The target is a Zn-ribbon domain-containing OB-fold protein from Microbacteriaceae, possibly just one domain of it. The site is a largely hydrophobic surface of strands, bordered by loops. All structures and binding outcomes here are computational predictions, not measurements, so experiments might show something different.

Target sequence: MNERRSADPDLFRADGEAPVLLGSRCDKDEESFYPRRWSCPVCLGPVHDVELSQSGELYSYSFIYVPTFGKAQLDAEGYGVGQVDLPEGVRVQTTLEGDPKSWRIGDTMHLTYTTVDTTDGVDTVLYSFAPTA

Starting design, an 81-residue minibinder: DREERILAEKKQILLEKYGLSEEQADELIKIVRKYIGNRDDPETWFHLVQELANFVAENAGALGKSPAKVILLADELFYNF

Folding the sequences together gives this model.
Amino acid sequence: MNERRSADPDLFRADGEAPVLLGSRCDKDEESFYPRRWSCPVCLGPVHDVELSQSGELYSYSFIYVPTFGKAQLDAEGYGVGQVDLPEGVRVQTTLEGDPKSWRIGDTMHLTYTTVDTTDGVDTVLYSFAPTA
Amino acid sequence: DREERILAEKKQILLEKYGLSEEQADELIKIVRKYIGNRDDPETWFHLVQELANFVAENAGALGKSPAKVILLADELFYNF
């Protein structure tokens, strides 16, 4: 079992079975934000740190095609991306996991890890979202 | 003016946290500036992400195939306006 490390611990913690996204909430307006910020963009007042929900609803998805440089470009490879709306009113931009044919706008999605790199038995991970069965 | 202050702060993060050159950071800020006015449209984010993927591929070589780098940059650059 490999040790796990967050690719950006300012954005999310990777110390549990699923990522924990780190956001802010306005002390007065109770609106939530991701990533964390110093002040509320509406009232300019103080905010406090919060941990955001680990599931939400798929709002949108698309595909990103990675360009190839050097030799002649043979096949474009790509990956799924999308936006997931959390109950706090935050929209998270993310890669998507699972079978693209199963993705439906409005479906429940949950946070999971995707491995970015593995070095010396340590997995550096990013958050991603997958359909909830 | 508020947007320009935020963009200047984001540029500083690109220089310090991501180790980009001044020219690379300026290019990324130029990309973000094109899209921040239409942030509510999901197509805007998809276009931004595609441009970020192209940037990473052109400026970092091996990083051009890393969705994680692209999403991390999008997180840093396209939120909190």

The binder meets the site mainly through helices 3 and 4. On helix 3, Trp45 and Phe46 cover the target strands around Ser62, Val81 and Gln93. On helix 4, Ile71 and Leu72 lie against target Leu126, and Asp75 hydrogen-bonds to target Tyr127. The starting design is the first lead.

The first mutant combines Ala68 to Leu with Asp75 to Trp, and it is predicted to bind less strongly. Both sit on helix 4. Leu68 touches target Val116 and Leu126, as the alanine does. Trp75 spreads over target Leu11, Gln93, Leu126 and Tyr127 and hydrogen-bonds to the Gln93 backbone, but gives up the aspartate's bond to Tyr127. Binder Ile71 also leaves target Thr94. The added bulk may disturb the helix's fit, though neither mutation can be blamed alone.

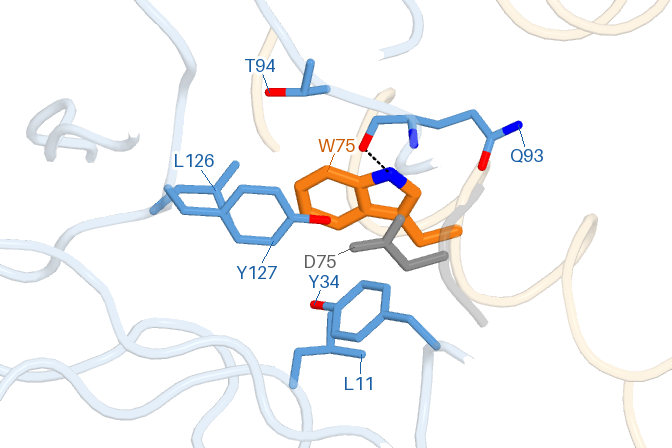
Asp75 to Trp near target Leu11, Gln93, Leu126 and Tyr127, with the old side chain gray, the new one orange and target residues blue. In every panel, a dashed line is a polar contact in that particular model; a bond that most other predictions lack is treated as absent in the text.

I'd call Asn80 to Asp a predicted loser for binding. In the binder's tail, Asn80 hydrogen-bonds to target Arg37. An aspartate might seem a natural partner for arginine, yet it finds no lasting contact, and binder Tyr79 comes away from target Tyr34. The neutral amide appears to seat the tail better.

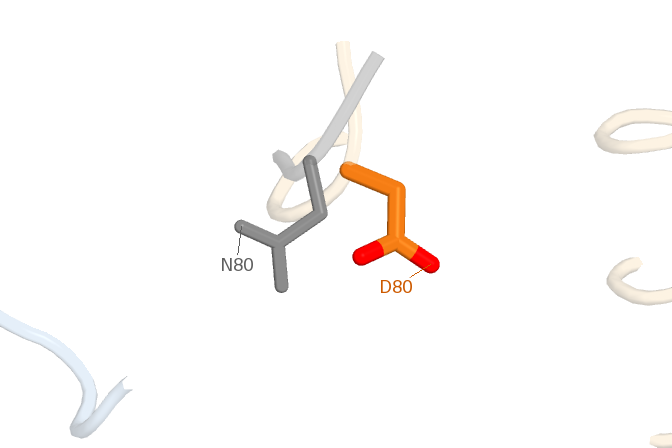
Asn80 to Asp, with the old binder overlaid on the new pose and no target residue near enough to draw.

Swap Leu73 for Met and the binder ends up stronger in the model. Neither side chain at this helix 4 position holds a contact with the target, so the effect is presumably indirect, perhaps through packing within the binder. The backbone of binder Pro42 gains a hydrogen bond to target Gln83, Phe46 reaches the same glutamine, and Trp45 trades target Gly82 for Thr94. Binder Arg2 is no longer close to the like-charged target Arg37, although Lys17 loses its salt bridge to target Asp8. This mutant becomes the current lead.

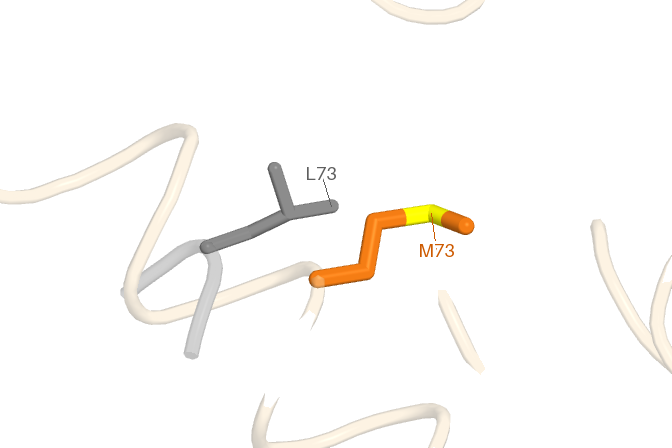
Leu73 to Met, with no target residue within drawing range.

Ile71 to Val is predicted to weaken binding. The isoleucine, on helix 4, rests against target Thr94, Thr95 and Leu126. Valine, one carbon smaller, keeps the threonines but falls short of Leu126, and the Pro42 bond to target Gln83 goes too. This hydrophobic spot seems to need isoleucine's reach.

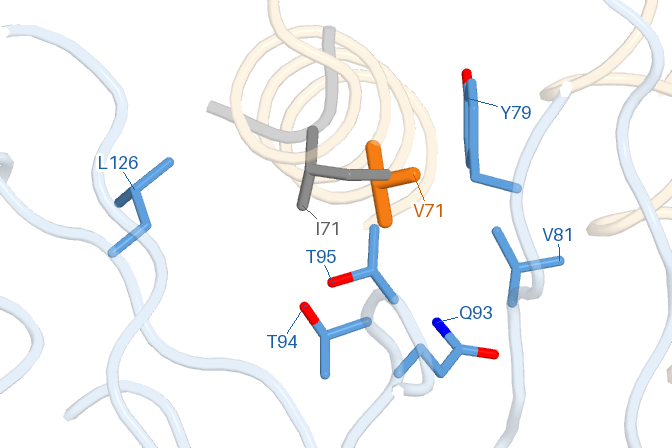
Ile71 to Val among target Val81, Thr94, Thr95 and Leu126.

For the Lys65 to Asp mutant, the modelled interface binds worse. Lys65, in the loop before helix 4, only grazes target Pro67, and aspartate makes no stable contact. So small a loss explains little. The charge reversal may matter, since the target is acidic overall.

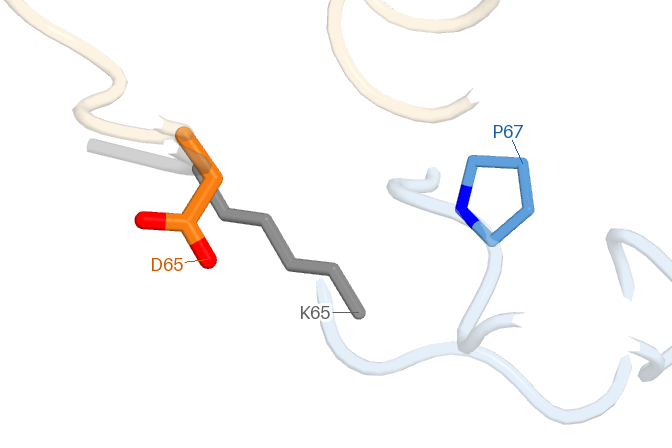
Lys65 to Asp beside target Pro67.

The mutant pairing Glu58 to Lys with Glu76 to Asp is predicted to bind more strongly. On helix 3, Glu58 has no regular partner, whereas Lys58 lies against target Phe69. Lysine can offer an aromatic ring both a hydrocarbon stem and a positive charge. On helix 4, the shorter Asp76 remains near the like-charged target Asp8. The new contact is a plausible source of the gain, but the two mutations are not separated. Both join Met73 in the current lead.

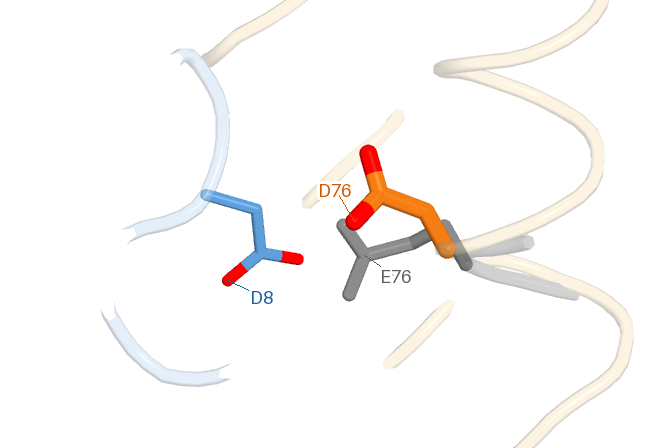
Glu76 to Asp next to target Asp8.

I'd call Lys17 to His together with Phe46 to Leu a heavy loser for predicted binding. Lys17, on helix 1, only brushes target Ala7, and histidine loses that. The larger change is on helix 3, where the Phe46 ring covers target Ser60, Tyr61, Ser62, Val81, Gly82 and Gln83, while leucine retains only Ser62. A flat ring suits a strand surface with such small residues, and its removal is the likelier cause, though it is not tested alone.

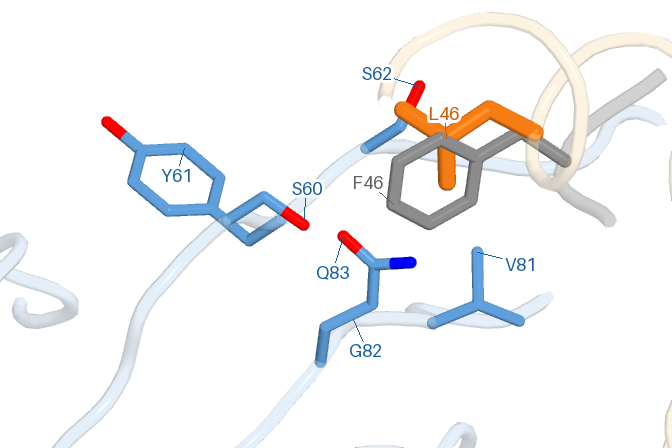
Phe46 to Leu over target Ser60 to Ser62 and Val81 to Gln83.

Swap Lys58 for Leu and the binder is expected to end up much weaker. Although hydrophobic, leucine does not keep the contact with target Phe69. Further along the interface, binder Pro42 and Phe46 both let go of target Gln83. The return of the Lys17 salt bridge to target Asp8 does not compensate. Lysine's length, its charge or both seem to matter here.

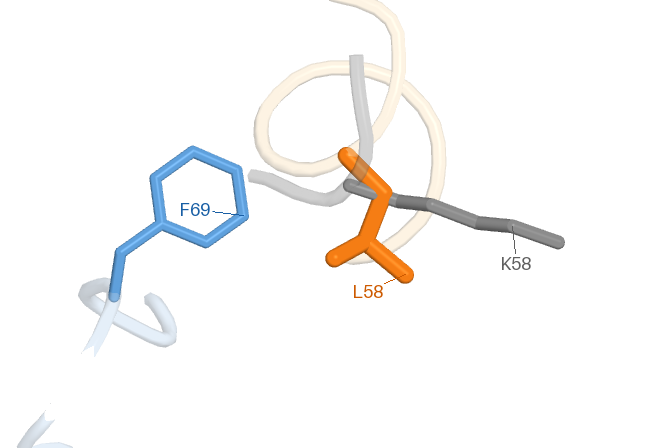
Lys58 to Leu near target Phe69.

Leu72 to Gln weakens binding in the prediction. From helix 4, the leucine spans target Ala7 and Leu126. Glutamine keeps only Leu126, and nearby binder Asp75 loses its hydrogen bond to target Tyr127. A polar amide is probably a poor match for these nonpolar neighbours.

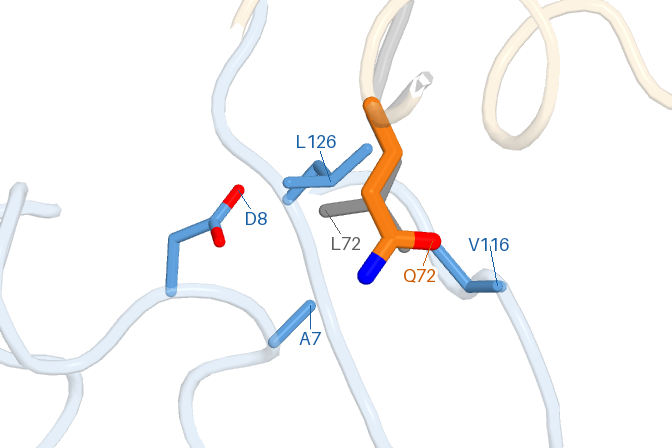
Leu72 to Gln among target Ala7, Asp8, Val116 and Leu126.

For the mutant carrying Lys58 to Phe and Pro67 to Asp, the computed interface binds far worse. Phe58 keeps target Phe69 and adds the target's own Pro67. Asp67, at the start of helix 4, still touches target Tyr79. Further down that helix, however, Ile71 loses target Thr94, and Asp75 loses target Leu11 and Tyr127. Replacing a rigid proline with a charge beside an aromatic ring may unseat the helix, but Phe58 could share the blame.

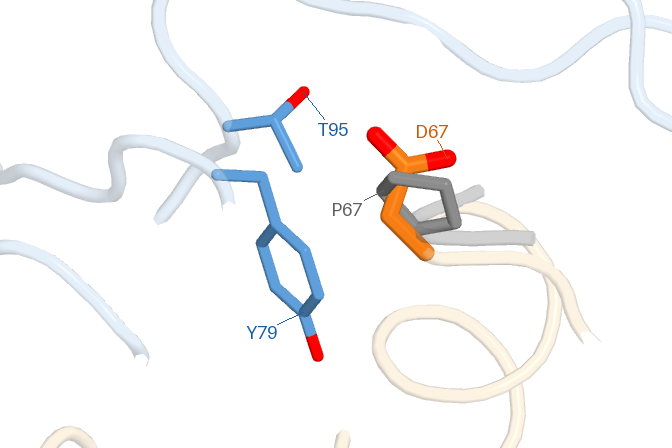
Pro67 to Asp near target Tyr79 and Thr95.

The mutant with Pro42 to Ala and Ser66 to Asp is expected to bind much less strongly. Pro42 opens helix 3, resting on target Tyr59 with its backbone bonded to Gln83. Alanine merely skims both. In the loop before helix 4, Ser66 lightly touches target Thr115 and Val116, and aspartate grazes only Val116. Losing the proline's ring and rigidity is a reasonable explanation, though the added negative charge may contribute.

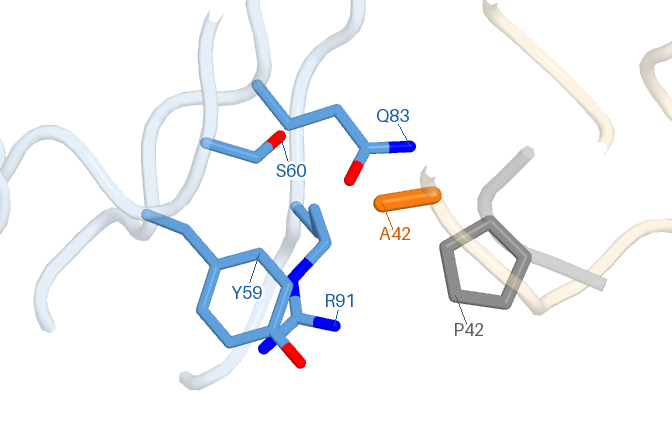
Pro42 to Ala by target Tyr59, Ser60, Gln83 and Arg91.

I'd call Lys69 to Arg plus Asp75 to Asn a loser for binding, going by the model. On helix 4, Lys69 leans on target Val116, which arginine fails to hold. Asn75 preserves the contact with target Leu11 and the bond to Tyr127, and adds Pro35. Yet the pose shifts, with binder Trp45 leaving target Thr94 and Phe46 leaving Val81. Keeping a local hydrogen bond evidently does not guarantee the wider fit, and either mutation could cause the shift.

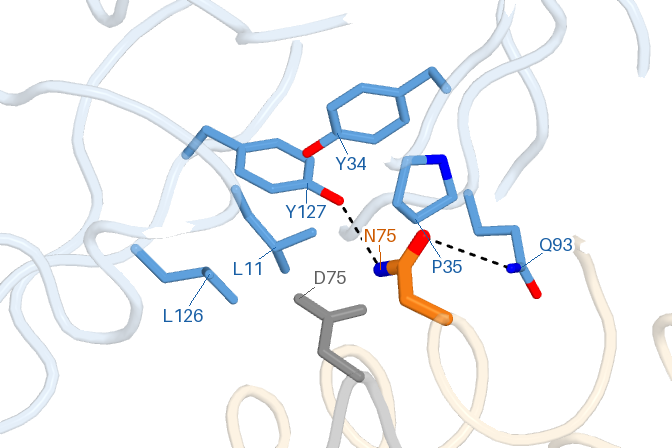
Asp75 to Asn near target Leu11, Pro35 and Tyr127.

Swap Lys58 for Arg and Phe78 for Val, and the binder ends up weaker in the model. Arginine keeps the positive charge but not the contact with target Phe69, and binder Pro42 and Phe46 again lose target Gln83. Position 78, on helix 4, only brushes target Gln93 with either side chain. Charge alone may not be enough at position 58, although the smaller valine could also loosen the binder's own packing.

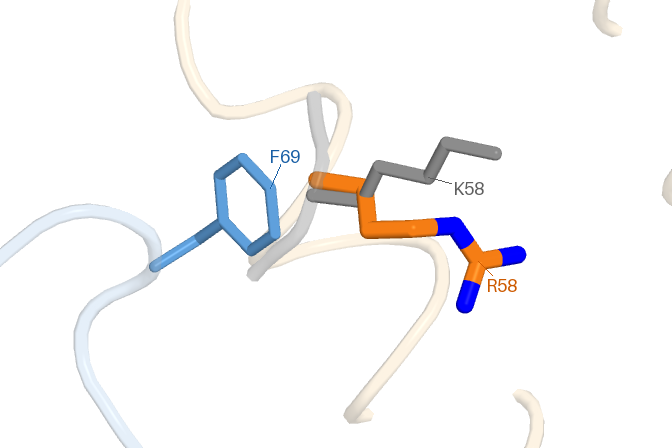
Lys58 to Arg near target Phe69.

Ala68 to Gly with Tyr79 to Phe is predicted to weaken binding. Ala68 sits against target Val116, while glycine hardly reaches it and tends to make a helix less stable. In the tail, Phe79 meets target Pro35 just as the tyrosine does. With both mutations in place, binder Asp75 loses target Leu11 and Tyr127. A looser helix 4 would fit this, but the missing hydroxyl cannot be ruled out.

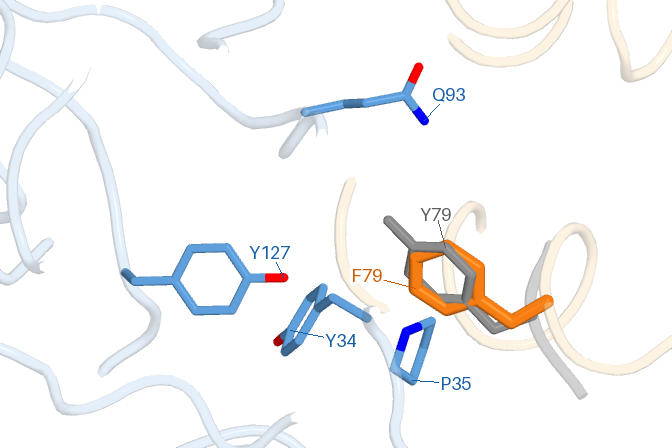
Tyr79 to Phe near target Tyr34, Pro35, Gln93 and Tyr127.

For the mutant with Ala57 to Asn and Lys69 to Tyr, the predicted interface binds much worse. On helix 3, the small Ala57 nestles against target Pro67 and Phe69. Asparagine touches Val66 and Phe69 and hydrogen-bonds to the Pro67 backbone, while binder Tyr69 maintains the contact with target Val116. Locally this looks promising, but binder Pro42 and Phe46 lose target Gln83, and Trp45 loses Thr94. One or both larger side chains may push helix 3 out of place.

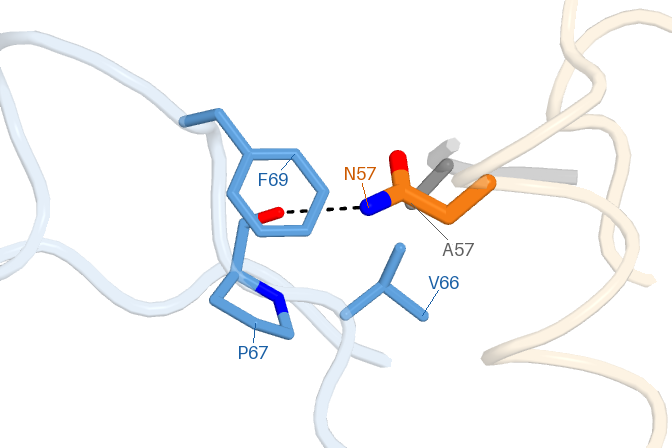
Ala57 to Asn against target Val66, Pro67 and Phe69.

The Asp41 to Asn mutant is predicted to bind about as strongly as the current lead. Neither side chain, in the loop before helix 3, keeps a contact with the target, which would explain why removing the charge matters little. The lead retains Asp41.

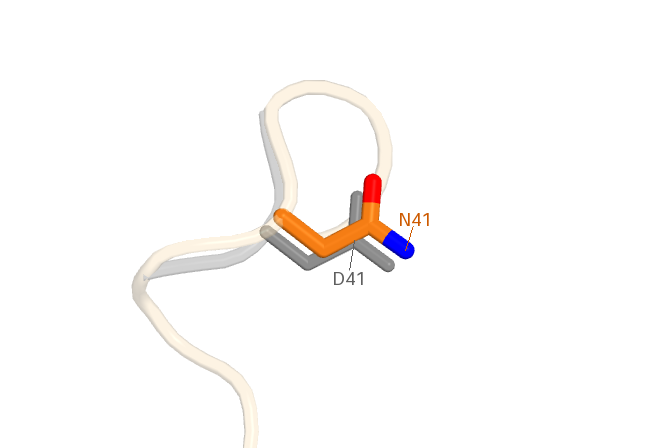
Asp41 to Asn, with no target residue close enough to show.

The best design overall carries Glu58 to Lys, Leu73 to Met and Glu76 to Asp. It is predicted to bind far better than the starting design, with a confidently modelled interface.

Final design: DREERILAEKKQILLEKYGLSEEQADELIKIVRKYIGNRDDPETWFHLVQELANFVAKNAGALGKSPAKVILMADDLFYNF

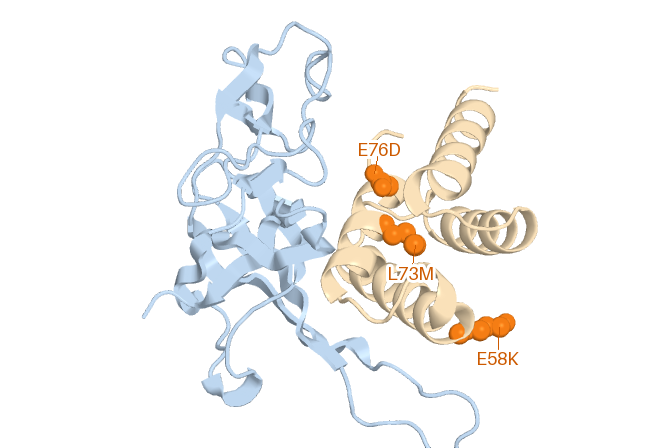
The final complex, with the target pale blue, the binder pale orange and the side chains that differ from the start as orange spheres.

For this target, the predictions favor a binder that keeps helices 3 and 4 seated together. On helix 3, they favor Pro42 against target Tyr59 and Gln83, a broad aromatic ring at 46 over the strands, and a small residue at 57 with lysine at 58 beside target Phe69. Binder Trp45, Val49 and Gln50 are never varied but also carry the interface. The tryptophan lies on target Val81, Gln93 and Thr94, and the other two cover target Ile64, with Gln50 also bonding to the Tyr65 backbone.

On helix 4, the predictions favor proline at 67 against target Tyr79, Ala68 and Lys69 by target Val116, and full-sized hydrophobic side chains at 71 and 72 around target Leu126. Aspartate at 75 supplies the hydrogen bond to target Tyr127, and methionine at 73 appears to help indirectly. The preferences at 58, 71, 72 and 73 rest on single mutations, while those drawn from pairs are less certain.

The predictions argue against shrinking the hydrophobic anchors, making position 72 polar, and placing aspartate at 65 or 80. They also caution against larger side chains that gain local contacts while the rest of the interface loses its fit.